# Mutating a minibinder on the basic face of a toxin domain

The binder covered a patch of strands and loops on a polymorphic toxin type 30 domain-containing protein from Bacillota. The strands displayed a cluster of arginines, while a neighbouring loop mixed hydrophobic side chains with lysines. Nothing was measured in the laboratory: all structures and outcomes were computed.

Target: MEILIRGTTVDDIISRVPAYAERRELIPVKGKVEAGFEYKWIQNEETWRVRVHGPDPTAIGSNARNNWIVRVQKGKKSLDSNGNWHTGGIYKKESPYYSEEIINDTHIPIQALRRII

Starting minibinder, 92 residues: MKVKRKLSVTVESDDEEELKLIAQAVERIKESMENDDFDEFDKEDIENHSAYLNQKLEKLGKENKFTLIAAKIKNYGGGKLEFEIEYYEEVE

This is the structural model for those sequences.
Amino acid sequence: MEILIRGTTVDDIISRVPAYAERRELIPVKGKVEAGFEYKWIQNEETWRVRVHGPDPTAIGSNARNNWIVRVQKGKKSLDSNGNWHTGGIYKKESPYYSEEIINDTHIPIQALRRII
Amino acid sequence: MKVKRKLSVTVESDDEEELKLIAQAVERIKESMENDDFDEFDKEDIENHSAYLNQKLEKLGKENKFTLIAAKIKNYGGGKLEFEIEYYEEVE
């Protein structure tokens, strides 16, 4: 999957997901995430997950609070807006890798803007 | 101090879509908890699906929130859904 850049549309994201990927709708949670979906597939023996959802007013990070966002996971690593992959340690408060800034950046804002390739 | 508790919940509804969503949330919690390589996506799924169930439990007159450990469907059909949850409750 090509790295997603800020300003990518939902349709553009869907076009990059393999046709064989399994799609599921997120269950809407009132006052939190009320719309979204996830694609999941295996590629080169790694599990890929692409999760897209609407703004979550309860999110700690500003990206997920204010925007439709995409999250990309490859083999348990999360992608940030610069194209860097981060381990799950960024989410664990007791870990030396814990980083709220990086967590926020792995929730990549999506807009209804045309992507320039 | 935390104590493990089990609760059996029965939901009856003419709204088949509501029952379907509750059942999906229960099954998704179970799947996430049984994932061999548990990660932050699994944790997020449990948190979101638990929030959904908590909202439905509050609609049914329950106001307590749960820290879920397990969930499973016991019976589903005929406008009824029965499921079981395990959770931690904080006690003195």

The binder's second helix supplied most of the interface, setting F41 and several acids against target R49, R51 and R71. Its first helix reached target R24 and I27, and the intervening loop met target Q73 and K76. Mutations always refer to the binder. Each variant was built on the template, the best design up to that point.

## 1. D39T, N48H and A70G

Loop residue D39 hydrogen-bonded to target Q73 and formed a salt bridge with K76. N48, on helix 2, grazed target V29 and K32, while strand residue A70 had no lasting contact.

The variant ranked better and became the template. T39 kept the hydrogen bond and packed against target Q73 and K76. H48 bonded to the backbone of target I27 and rested on V29 and V33, while G70 stayed uninvolved. Binder E31 also replaced D45 as the partner of target R24. The closer fit at 48 plausibly helped, though no mutation was tested alone.

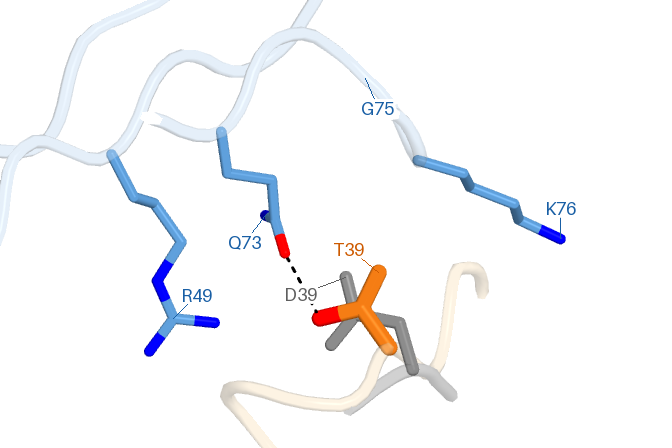
D39T, with the old side chain gray, the new one orange, and target R49, Q73, G75 and K76 blue. Here and below, any dashes link polar atoms that lie close in one sampled model; the discussion ignores those that don't recur across predictions.

## 2. T39Q and F41E

T39 lay against target Q73 and K76, and F41 nestled among target R49, R51, R71 and Q73.

Predicted affinity was far lower. Q39 lost the hydrogen bond, and E41 gained a salt bridge to target R71 but stopped packing on R51. Arginines offer flat faces and aliphatic stems as well as charge, so an acid may have been a poor substitute for a ring.

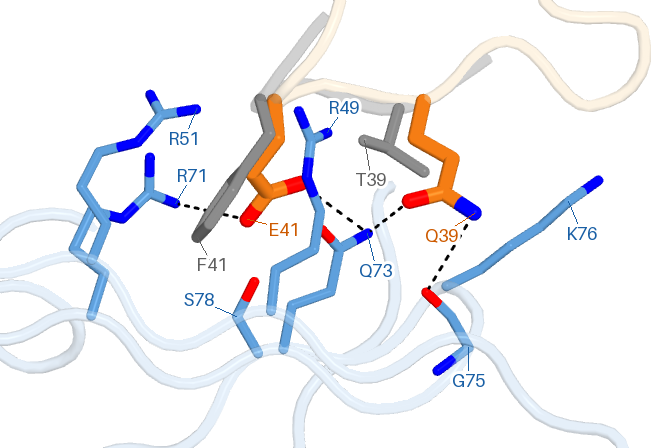
F41E and T39Q beside target R49, R51, R71, Q73 and K76.

## 3. T39D, H48E and I73V

T39 contacted target Q73 and K76, and H48 held the target loop at I27, V29 and V33. Strand residue I73 lay outside the interface.

This combination ranked worse. D39 retained only the bond to target Q73, and V73 made no steady contact. E48 exchanged its backbone bond and packing for a salt bridge with target K32, but also approached target D56. Lost packing and repulsion between the acids probably outweighed the new bridge.

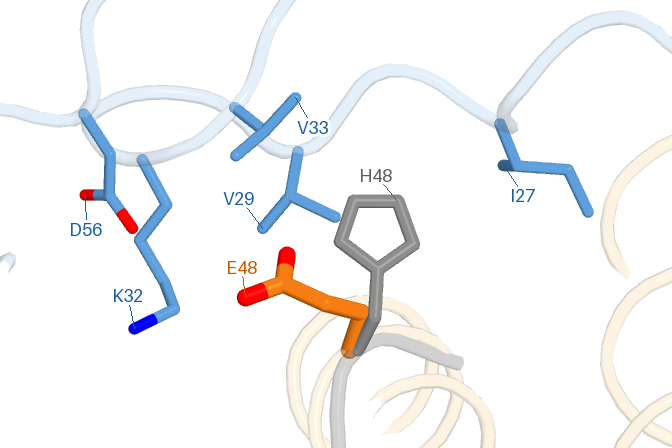
H48E with target I27, V29, K32, V33 and D56.

## 4. F41Y, H48W and Q55D

Along helix 2, F41 sat in the target's arginine cluster, H48 met its hydrophobic loop, and Q55 bonded to the backbone of target K30.

The mutations were expected to reduce affinity greatly. Y41 lost its packing on target R49 and R51, and D55 disengaged. W48 kept the backbone bond and leaned on target L26, V33 and H53. The larger rings may have unsettled the helix just as it lost an anchor at 55.

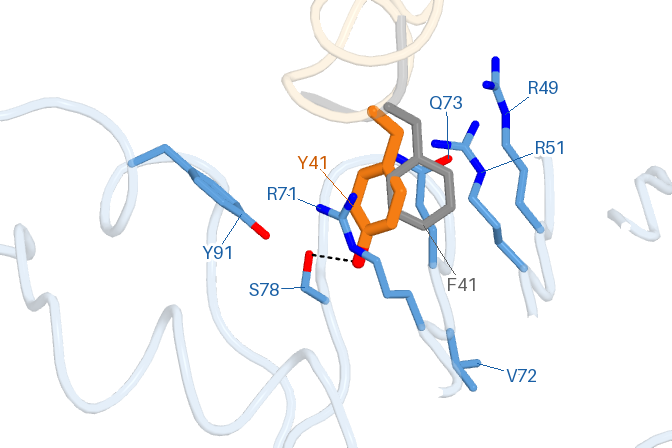
F41Y amid target R49, R51, R71, Q73 and S78.

## 5. Q24K and E44D

Q24, on helix 1, brushed target I27. On helix 2, E44 formed salt bridges with target R51 and R71.

The ranking was essentially unchanged, so the template stayed. K24 packed against target I27, and the shorter D44 reached only target R71. Either the lost bridge mattered little or the added packing offset it.

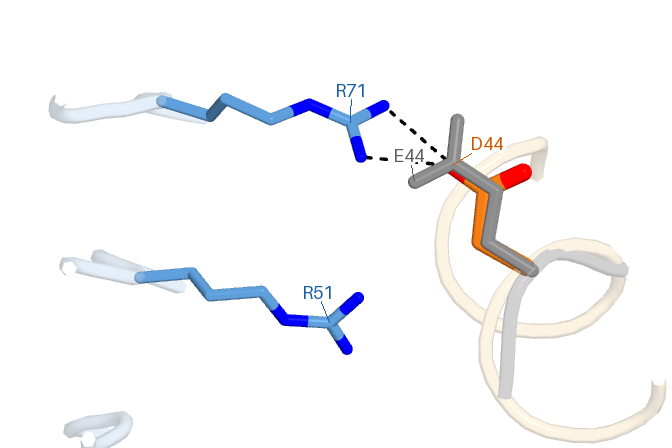
E44D facing target R51 and R71.

## 6. E40R and E44Y

E40, early in helix 2, rested on target Y91, while E44 paired with target R51 and R71.

Predicted affinity held about level, and neither mutation was kept. R40 still packed on target Y91, whereas Y44 only skimmed the target. Giving up both bridges without an evident cost suggested that the acid at 44 was dispensable.

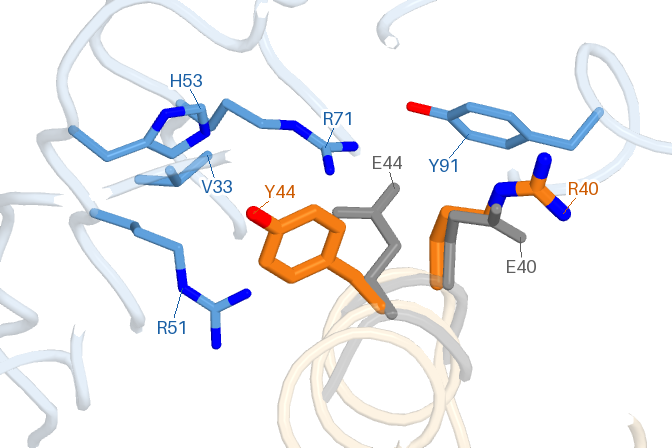
E44Y and E40R near target V33, R51, H53, R71 and Y91.

## 7. D42N and D45K

Both helix 2 aspartates formed salt bridges with target R49. D45 also paired with target R51, although it lay near the target's acidic E38.

The variant ranked worse. N42 lost steady contact, and K45 bridged to target E38 but brought positive charge beside R49. Satisfying the arginines seemed more valuable than relieving the repulsion from the glutamate.

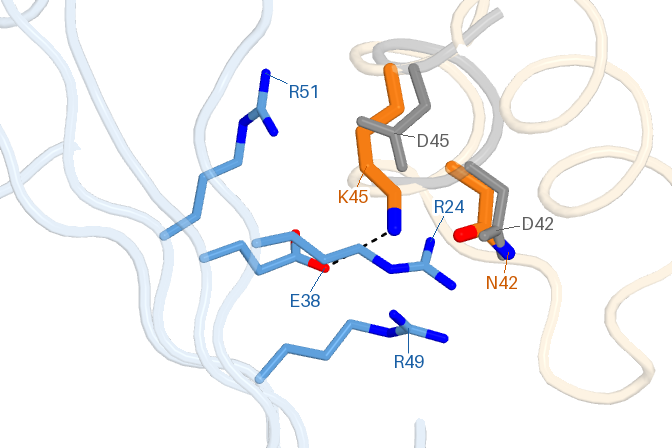
D45K and D42N with target R24, E38, R49 and R51.

## 8. A25M, D37Y and E40I

A25 on helix 1 lightly touched target I27, loop residue D37 grazed target K76, and E40 lay on target Y91.

Predicted affinity was lower. M25 packed against target I27, Y37 against G75 and K76, and I40 against Y91. Meanwhile, binder E44 lost target R51 and binder H49 lost target I27. The extra bulk may have shifted the fit, but the contacts gave no clear explanation.

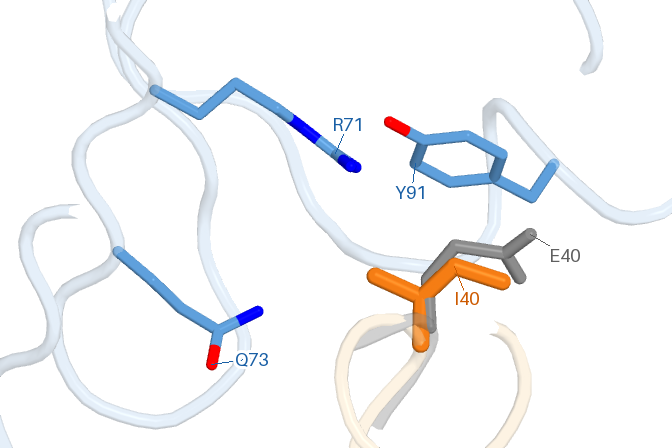
E40I beside target R71, Q73 and Y91.

## 9. F38H and H49E

Loop residue F38 was marginally in contact with target K76, and H49 on helix 2 packed against target I27.

The pair was expected to reduce affinity. H38 had no stable contact, and E49 merely brushed target R24 and I27. Another acid near binder D45 may have been unfavourable, or F38 may have supported the binder's own loop.

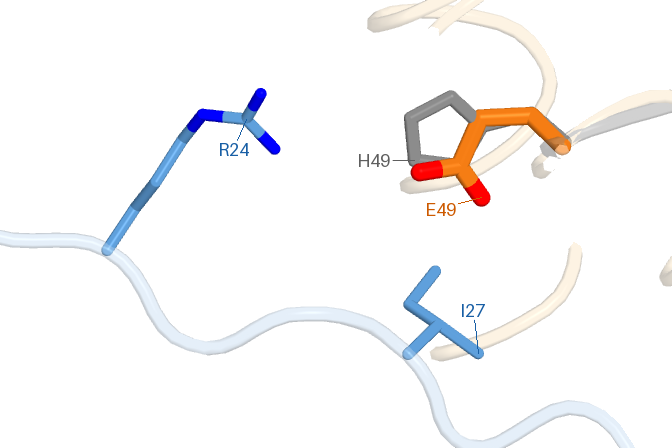
H49E next to target R24 and I27.

## 10. H49N and L60H

H49 rested on target I27, while L60, farther along helix 2, made no steady target contact.

Predicted affinity was higher, and this variant became the template. N49 only grazed target I27, and H60 remained off the interface, but the backbone of binder F41 gained a hydrogen bond to target R51. A subtle reseating of the helix could explain the gain. Since packing at 49 faded in variant 9 too, its loss alone explained neither outcome.

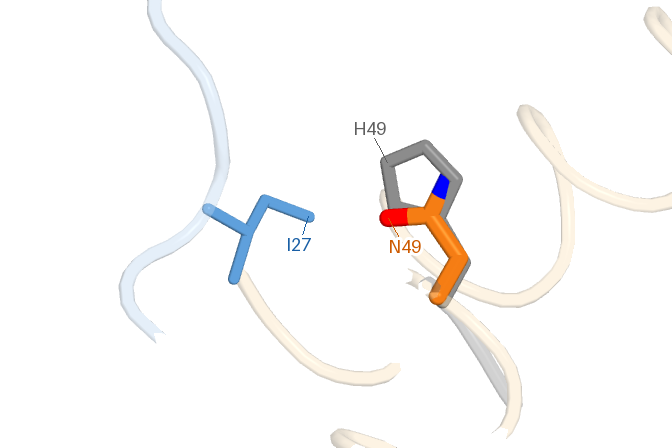
H49N next to target I27.

## 11. F41M, D42I and E44N

F41 now touched target V72 as well as Q73 and the arginine cluster. D42 paired with target R49, and E44 with target R51 and R71.

Against the new template, this variant ranked worse. M41 preserved most of the ring's contacts, I42 scarcely reached target R49, and N44 hydrogen-bonded to target R71. Binder D45 also lost its bridge to target R49. Leaving that arginine without either acid was a likely cost.

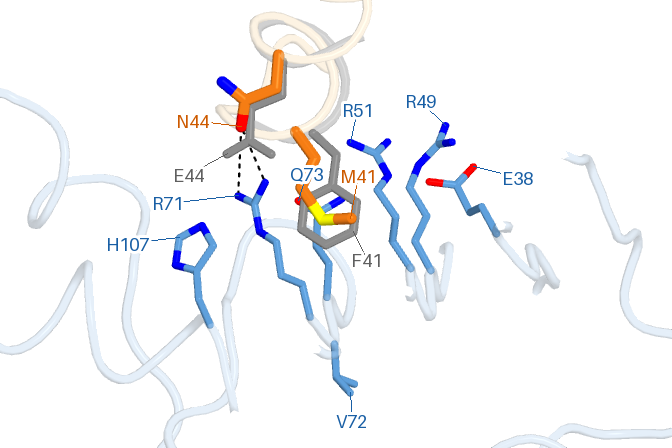
F41M and E44N among target R49, R51, R71, V72 and Q73.

## 12. E40D and H48F

E40 leaned on target Y91, and H48 bonded to the backbone of target I27 while covering V29 and V33.

There was no appreciable change in rank, and the template was retained. D40 still met target Y91. F48 lacked the hydrogen bond but packed on target K32, V33 and H53. Binder F41 lost its backbone bond, while binder E44 gained a hydrogen bond to target H107. Ring packing and new contacts elsewhere may have balanced the losses.

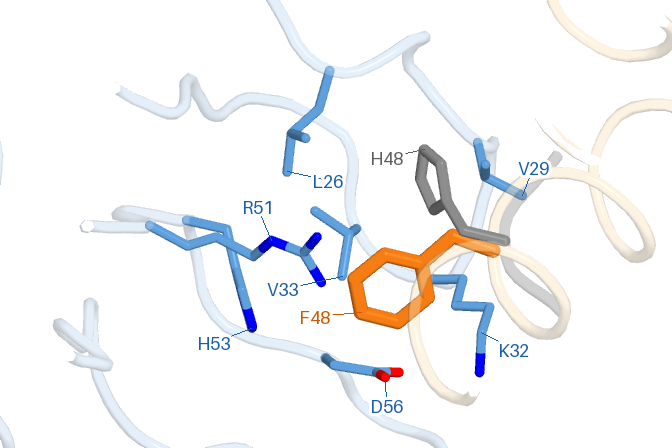
H48F with target L26, V29, K32, V33 and H53.

## 13. F38Q, E44D and H48V

F38 skimmed target K76, E44 bridged target R51 and R71, and H48 engaged target I27, V29 and V33.

The result was a lower predicted affinity. Q38 remained peripheral, D44 held only target R71, and V48 touched only target V29. The backbone bond from binder F41 also vanished. Because E44D had been tolerated in variant 5, suspicion fell on the loss of a ring at 48 or 38.

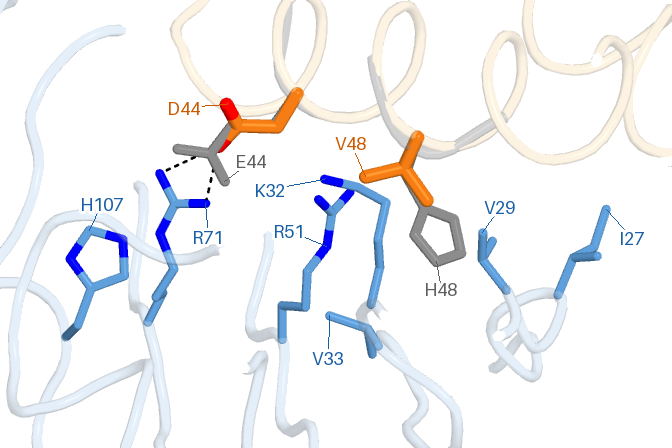
H48V and E44D near target I27, V29, V33, R51 and R71.

## 14. L21V and R28L

On helix 1, L21 just reached target I27. R28 packed against target R24 and I27 and hydrogen-bonded to the backbone of E25.

These mutations were expected to reduce affinity. V21 and L28 both packed on target I27, but the bond to E25 disappeared, as did binder E31's salt bridge and F41's backbone bond. R28 appeared useful despite the like charge beside it, perhaps because it combined reach with hydrogen bonding.

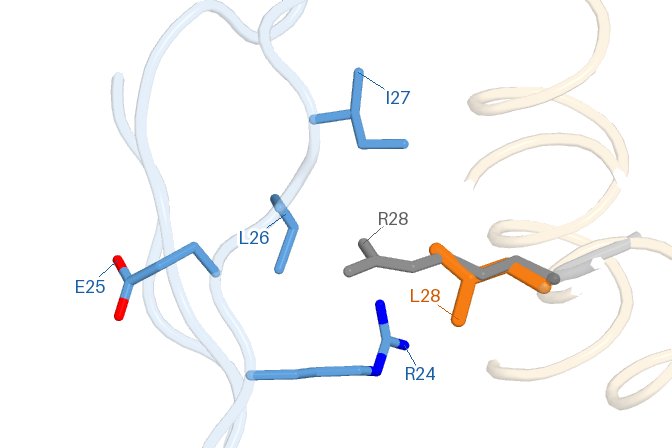
R28L alongside target R24, E25, L26 and I27.

## 15. E40K, F41M and D45F

E40 contacted target Y91, F41 occupied the arginine cluster, and D45 paired with target R49 and R51.

The variant ranked worse. K40 stayed on target Y91, and M41 kept all its predecessor's partners except target V72. F45 packed on target L26 and R51 but could form no salt bridges. As in variant 7, removing this acid probably hurt, although the methionine may have contributed.

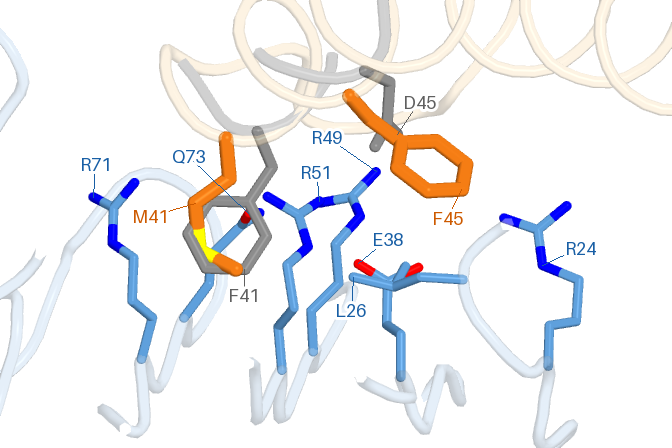
F41M and D45F with target L26, R49, R51, R71 and Q73.

## 16. T39Y, E40L and F41W

T39 hydrogen-bonded to target Q73, E40 lay against target Y91, and F41 combined its packing with a backbone bond to target R51.

Predicted affinity came out lower. Y39 packed on target K76 and K92 without the hydrogen bond, and L40 remained on target Y91. W41 kept the packing and bonded to target S78, but target R51 lost both the backbone bond and its bridge to binder E44. The bulkier rings may have displaced the helix.

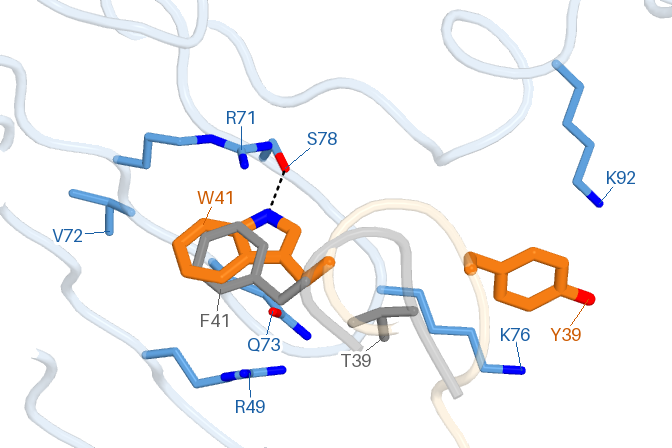
F41W and T39Y beside target R49, R71, Q73, K76, S78 and K92.

## What the target wants from a binder

Variant 10 was the best overall. Carrying D39T, N48H, H49N, L60H and A70G, it ranked far better than the start and had a confidently predicted interface.

Final design: MKVKRKLSVTVESDDEEELKLIAQAVERIKESMENDDFTEFDKEDIEHNSAYLNQKLEKHGKENKFTLIGAKIKNYGGGKLEFEIEYYEEVE

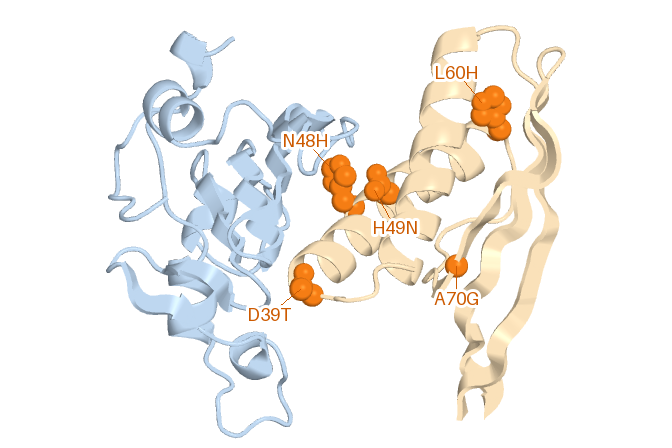
The final complex, with the target pale blue, the binder pale orange, and side chains differing from the start as orange spheres.

The predictions favored phenylalanine at binder position 41, within the target's arginine cluster, with aspartates at 42 and 45 answering the charge. At 48 they favored a moderately sized ring against the hydrophobic loop, preferably histidine or phenylalanine. Around this core, hydrogen bonds ran from binder T39 to target Q73, and from binder R28 and Q55 to the target backbone. Positions 40 and 44 appeared more forgiving.

Because mutations came in groups, these preferences remained inferences. The predictions argued against replacing F41, removing the aspartates, putting an acid or a small side chain at 48, and trading hydrogen bonds for bulk. Even on this basic surface, every variant that added an acid at a previously non-acidic position ranked worse.